The target is pseudoazurin from Devosia.

Target sequence: MSTLAFGGAAVAQSVGTEHRVQMLNKDGEGRRMQFEPAFLKIAPGDTVIFVPTDKGHNSEIIADALPAGGEGWKGKINEEISVTLTAEGLYGYKCLPHFGMGMVGLIQVGEDISNMQAIQEAKLPPKAADRMEELLQQVG

Starting binder: DEVEYDNSNFDAEVFREQYEELYEEFGGNPEEFREFLYEYLYEIRRVGDEELYRFLRRVVRDFLREI

Predicted starting complex, target first:
């Protein structure tokens, strides 16, 4: 089992660029319970790393807030997780403990934004909906 | 599966301190903050994470008794 198991699969893990998103009690603009950056545009195949900079946060996809063929994720509280996103579209995500407080983020993968309406129509708490509307203005 | 094993990252002190900071943003108005926390607990329950809901409900109750 040595040669193929040791083979290039492990060596060829990183294809795209890595992007780091901090999970914070307070962002650089004074907002409480936020991802930073909260909006991120990446290329298909890039990896987003959610860093538990402050305690009490997680990252997980918002239900139905991803493109067809996209894969969601659900990190545990205080867990650093990495997600590699290949399907083009908009991915809306949240910190579940602070969802009602507006802790959401948005990732644009590539140029296909045809699922924007699904994110606009997602059932979000008022503060999360306001934040997501701000993030959606950055799409393009 | 991993959720059932051990979610010891549920630290009440962490969340209580966060609620204090948020309460100041509500101008220290207990009735408005109570309604906010109740709606926030509802959202966690609606998403279906019963373990997190039960934990945060306890933390919220304890916090609201002190304000």

All structures and binding effects described here are computed predictions, not measurements.

Problem: The first trial puts serine in place of the binder's Asp6. How does it compare with the start?

Solution: Predicted binding is much stronger, and this design becomes the parent, the best so far. Asp6, in a loop, has no steady target contact, and serine only grazes the target's Glu79. Removing a negative charge near that glutamate may help, but the contacts hardly explain so large a gain.

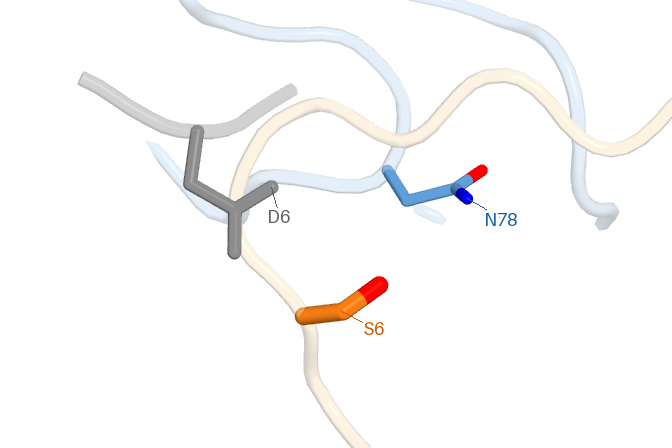
Serine in place of Asp6 near the target's Asn78, with the old binder overlaid on the new pose, the old side chain gray, the new orange and target residues blue. Each close-up shows one of several predicted models, with close polar atoms joined by dashes; the description keeps to bonds found in a majority of the models.

Problem: What follows from aspartate in place of Glu25 and leucine in place of Ile44?

Solution: Predicted affinity increases, and both mutations join the parent. In helix 1, the shorter Asp25 keeps the salt bridge to the target's Arg32. In helix 2, position 44 trades packing against the target's Pro97 for a light touch on Leu96. The binder's Tyr40 gains a hydrogen bond to Pro97's backbone, while its Asp49 loses a salt bridge to Lys74. Neither mutation can be credited alone.

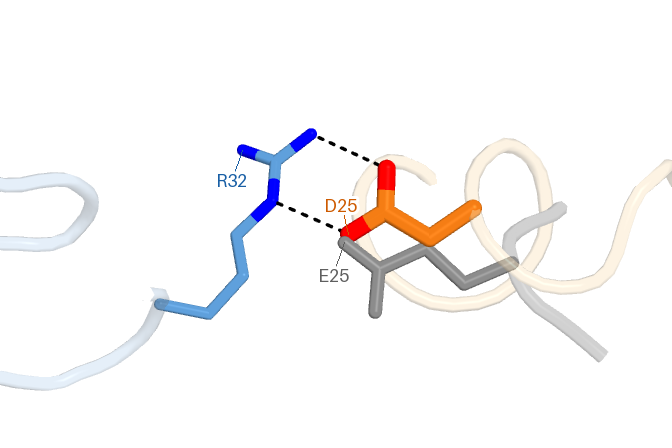
Aspartate in place of Glu25, with the target's Arg32.

Problem: What does glutamate in place of the loop residue Asp49 do?

Solution: It is predicted to weaken binding greatly, so Asp49 stays. Both side chains rest against the target's Leu96. The longer glutamate bridges to Lys74 but also comes close to the target's Glu60, and repulsion may outweigh the new salt bridge.

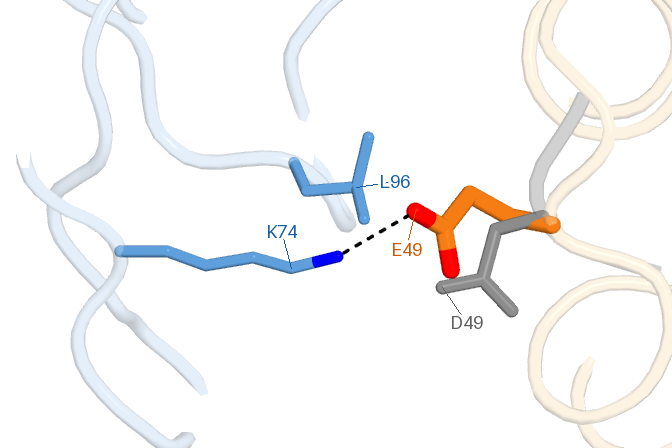
Glutamate in place of Asp49, with the target's Lys74 and Leu96.

Problem: How does glutamine in place of Phe15, in helix 1, fare?

Solution: It is far inferior by the score and is dropped. The phenylalanine ring lies against the target's Gly56, Pro97 and His98, whereas glutamine yields no reliable binding arrangement. A flexible polar side chain probably cannot replace that broad nonpolar surface.

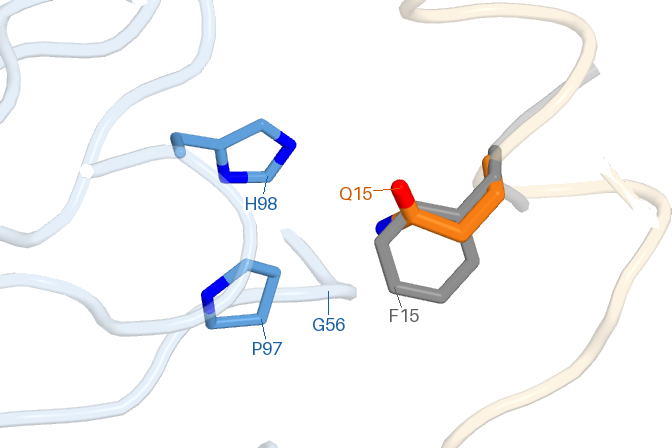
Glutamine in place of Phe15, with the target's Gly56, Pro97 and His98.

Problem: What happens with glutamine in place of Leu22 and leucine in place of Tyr40?

Solution: The design is predicted to bind much more weakly, and the parent stands. Leu22, in helix 1, touches the target's Arg32, Met33 and Met101, while glutamine keeps only Met101. Leu40 retains Gly100 and Met101 but loses tyrosine's packing and hydrogen bond with Pro97. The binder also shifts on the target. Either mutation could be responsible.

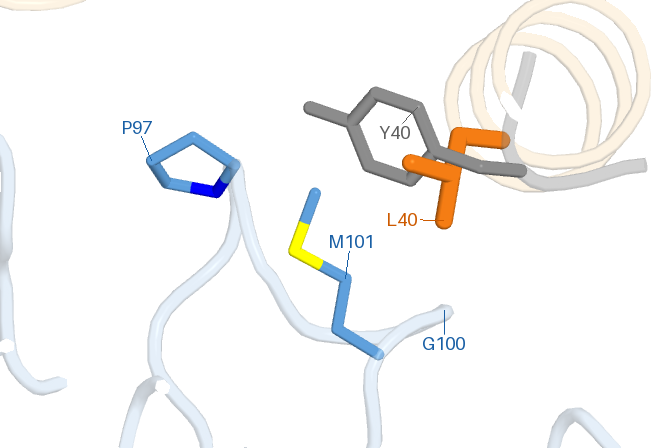
Leucine in place of Tyr40, with the target's Pro97, Gly100 and Met101.

Problem: What about lysine in place of Glu21 and alanine in place of Leu52?

Solution: Predicted affinity decreases sharply, and neither is kept. Lysine replaces helix 1's salt bridge to the target's Arg32 with a glancing contact between like charges. In helix 3, the small alanine still meets the target's Leu96 but no longer Pro97, and the binder shifts. Both losses plausibly contribute.

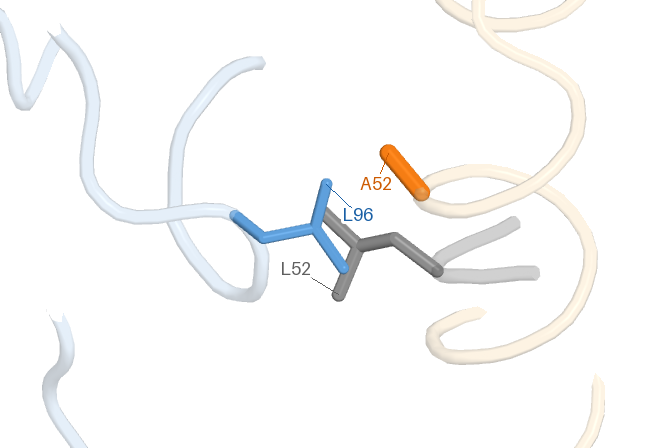
Alanine in place of Leu52 near the target's Leu96, with the old binder overlaid on the new pose.

Problem: How do glutamine in place of Glu2 and glutamine in place of Tyr40 compare with the parent?

Solution: This pair is predicted to bind more tightly and becomes the new parent. Loop position 2 has no steady target contact either way. Gln40 gives up the target's Pro97, still lies against Gly100 and Met101, and hydrogen bonds to Met101's backbone. The binder's Asp49 regains its bridge to Lys74, though a few packing contacts disappear elsewhere. The new hydrogen bond may help, but its effect is not isolated.

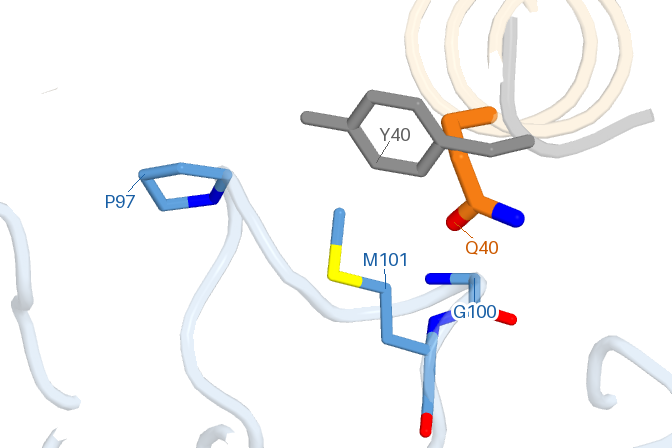
Glutamine in place of Tyr40, with the target's Pro97, Gly100 and Met101.

Problem: What comes of isoleucine in place of Val14 and phenylalanine in place of Val47?

Solution: Predicted binding is about the same, so the parent stays. In helix 1, Ile14 leans on the target's Lys55 as valine does. In helix 2, Phe47 keeps the target's Phe99 and exchanges Leu96 for Lys123, Leu124 and Pro125.

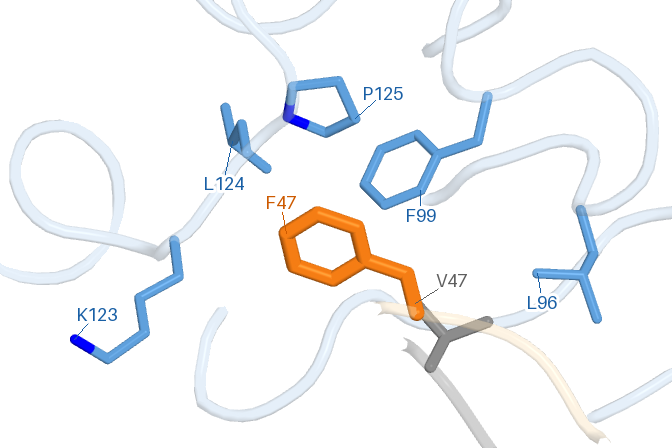
Phenylalanine in place of Val47, with the target's Leu96, Phe99 and Lys123 to Pro125.

Problem: And phenylalanine in place of Val47 alone?

Solution: Predicted affinity is essentially unchanged, and Val47 remains. The ring again reaches the target's Lys123, Leu124 and Pro125 at the expense of Leu96, perhaps an even trade.

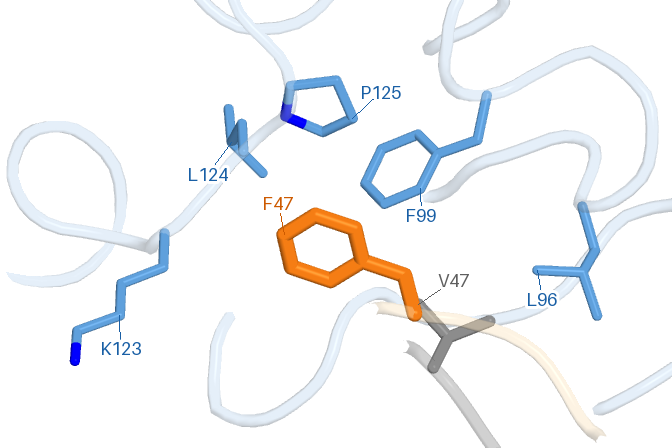
Phenylalanine in place of Val47, with the target's Leu96, Phe99 and Lys123 to Pro125.

Problem: And isoleucine in place of Val14 alone?

Solution: The design is level with the parent by the score and is not adopted. Both branched side chains touch the target's Lys55, and the extra carbon finds no new partner.

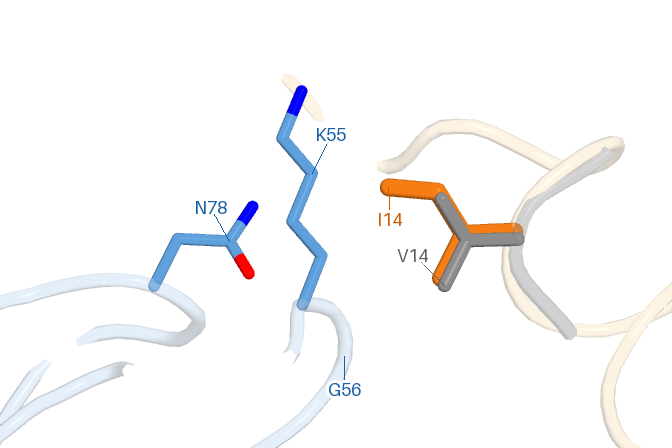
Isoleucine in place of Val14, with the target's Lys55, Gly56 and Asn78.

Problem: What is the effect of aspartate in place of Glu21?

Solution: Predicted binding holds about steady, and Glu21 is retained. Aspartate touches the target's Arg32 without forming the salt bridge. A nearby negative charge may be enough.

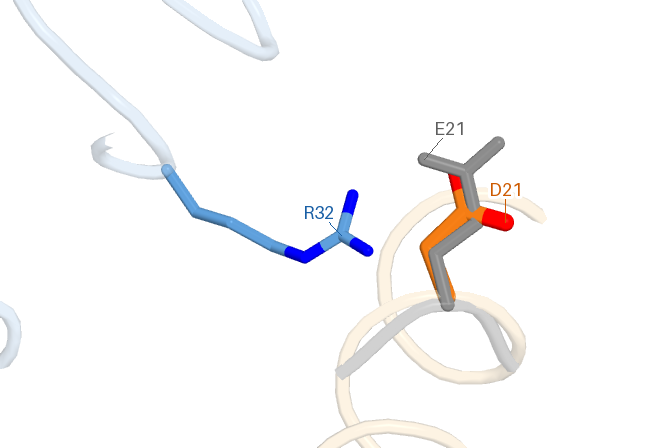
Aspartate in place of Glu21, with the target's Arg32.

Problem: How does tryptophan in place of Glu21 perform?

Solution: Predicted binding is far weaker, so it is discarded. The bulky ring meets the target's Asn25, Lys26 and Met33, but the bridge to Arg32 is gone. The added packing apparently cannot make up for the missing charge.

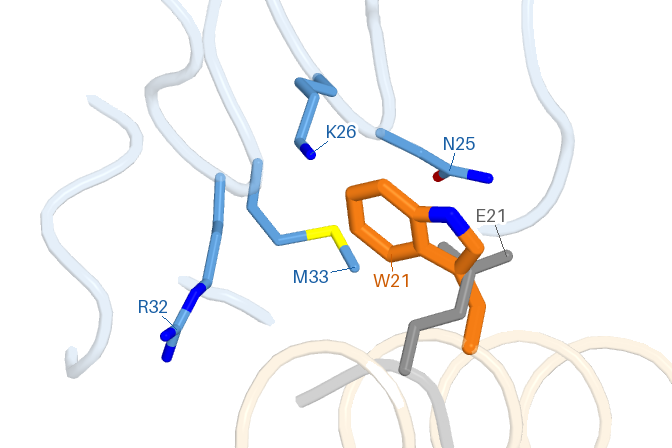
Tryptophan in place of Glu21, with the target's Asn25, Lys26, Arg32 and Met33.

Problem: What does valine in place of Leu56, in helix 3, change?

Solution: Predicted affinity barely moves, and the parent keeps leucine. Leu56 reaches the target's Pro97, while the shorter valine has no steady partner, suggesting that this contact contributes little.

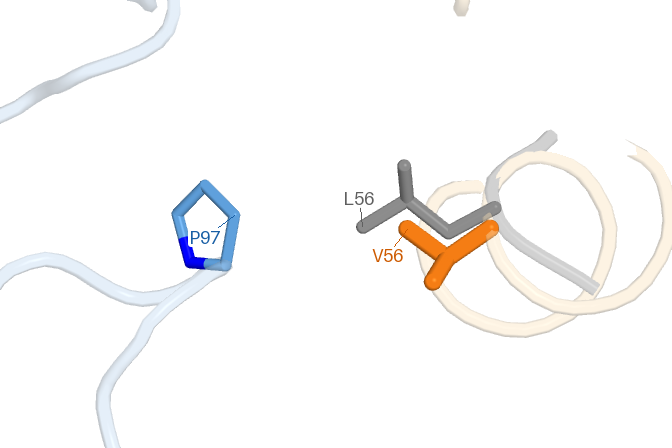
Valine in place of Leu56, with the target's Pro97.

Problem: What results from leucine in place of Val3 and phenylalanine in place of Val47?

Solution: The pair is predicted to bind about as tightly as the parent, which stays. Loop position 3 makes no lasting target contact with either side chain, and Phe47 repeats its earlier exchange of partners.

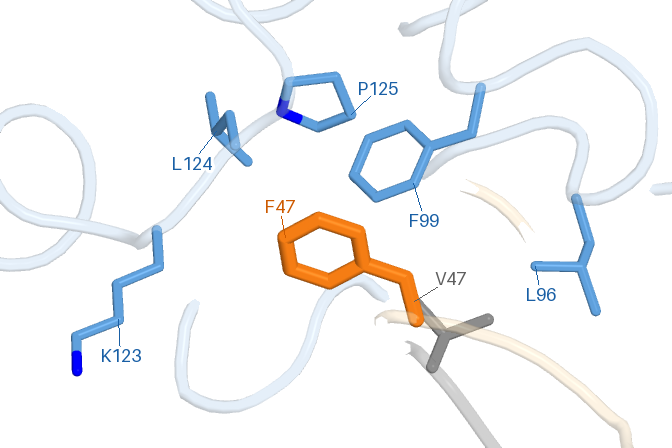
Phenylalanine in place of Val47, with the target's Leu96, Phe99 and Lys123 to Pro125.

Problem: How does phenylalanine in place of Leu22 fare?

Solution: It is predicted to weaken binding and is set aside. The ring touches the same target residues, Arg32, Met33 and Met101, and nearby binder residues even gain contacts. These do not explain the decline, though leucine's shape may simply fit better.

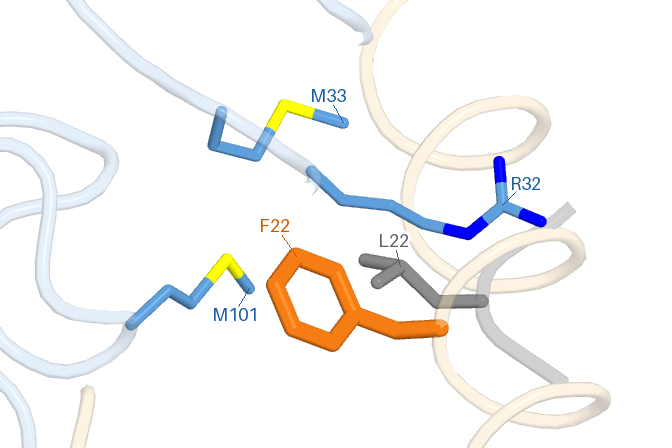
Phenylalanine in place of Leu22, with the target's Arg32, Met33 and Met101.

Problem: What happens with glutamine in place of Leu22 and serine in place of Asp25?

Solution: The design is far inferior by the score and is not carried forward. No dependable bound arrangement emerges. The mutations remove both a nonpolar side chain facing the target's methionines and an acid paired with its Arg32, and their effects cannot be separated.

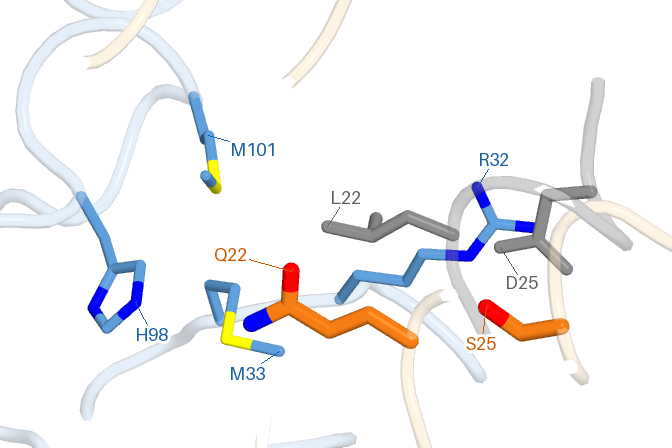
Glutamine in place of Leu22 and serine in place of Asp25, with the target's Arg32, Met33, His98 and Met101.

Problem: What does arginine in place of Glu21 do?

Solution: Predicted affinity decreases steeply, so glutamate stays. The binder's placement becomes uncertain. A positive charge replaces the acid paired with the target's Arg32, making repulsion a likely cause.

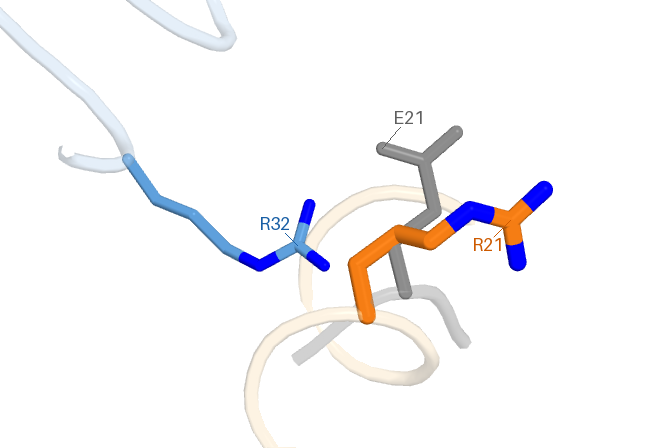
Arginine in place of Glu21, with the target's Arg32.

Problem: What follows from glutamine in place of Asp25?

Solution: It is predicted to bind much more weakly, and the parent is unchanged. The bridge to the target's Arg32 is lost, and the binder sits differently, with Gln25 just brushing the target's Lys74. The negative charge seems to help hold the binder in position.

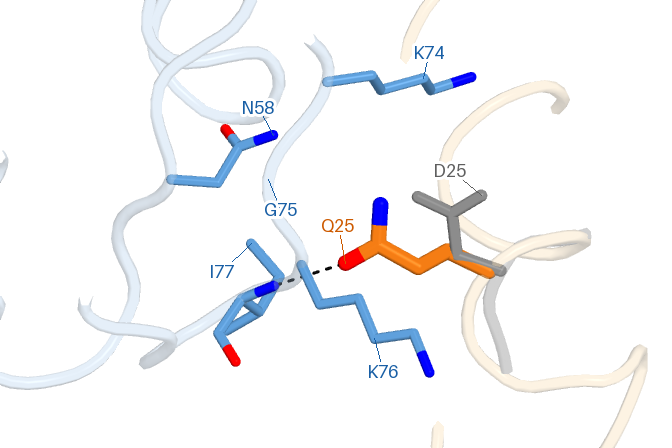
Glutamine in place of Asp25 near the target's Lys74 to Ile77, with the old binder overlaid on the new pose.

The best design overall comes from the seventh trial. It carries Gln2, Ser6, Asp25, Gln40 and Leu44, is far superior to the start by the score, and has a confidently predicted interface.

Final binder: DQVEYSNSNFDAEVFREQYEELYEDFGGNPEEFREFLYEQLYELRRVGDEELYRFLRRVVRDFLREI

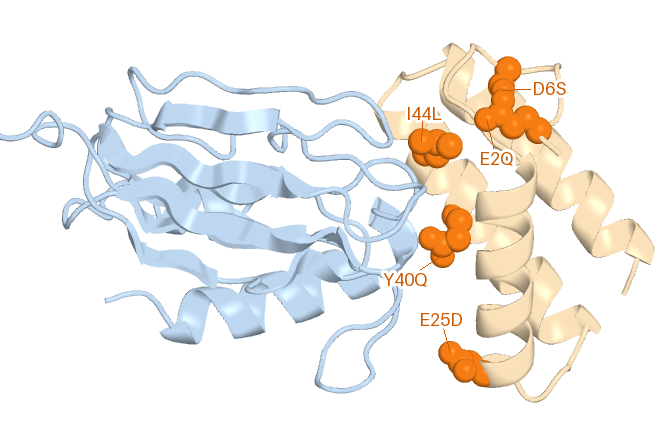
The final complex, with the target pale blue, the binder pale orange and side chains that differ from the start as orange spheres.

The predictions favor acids at binder positions 21 and 25, facing the target's Arg32. They also favor Phe15 against Gly56 and Pro97, and leucine at 22 against Met33 and Met101. Beside the target's Lys74, aspartate suits position 49, and serine is preferred to aspartate at 6, for unclear reasons.

The binder's Gln40, bonded to the target's Met101 backbone, and its Leu44 and Leu52, against Leu96, belong to the favored design, though none is tested alone. Its Gln18 hydrogen bonds to the target's Asn25, His98 and Lys55 backbone, but is never varied. Positions 14, 47 and 56 tolerate the nonpolar alternatives tried, without gain.

The predictions argue against positive or bulky side chains at 21, loss of the acid at 25, glutamine at 15, phenylalanine and probably glutamine at 22, and a longer acid at 49 that approaches the target's Glu60.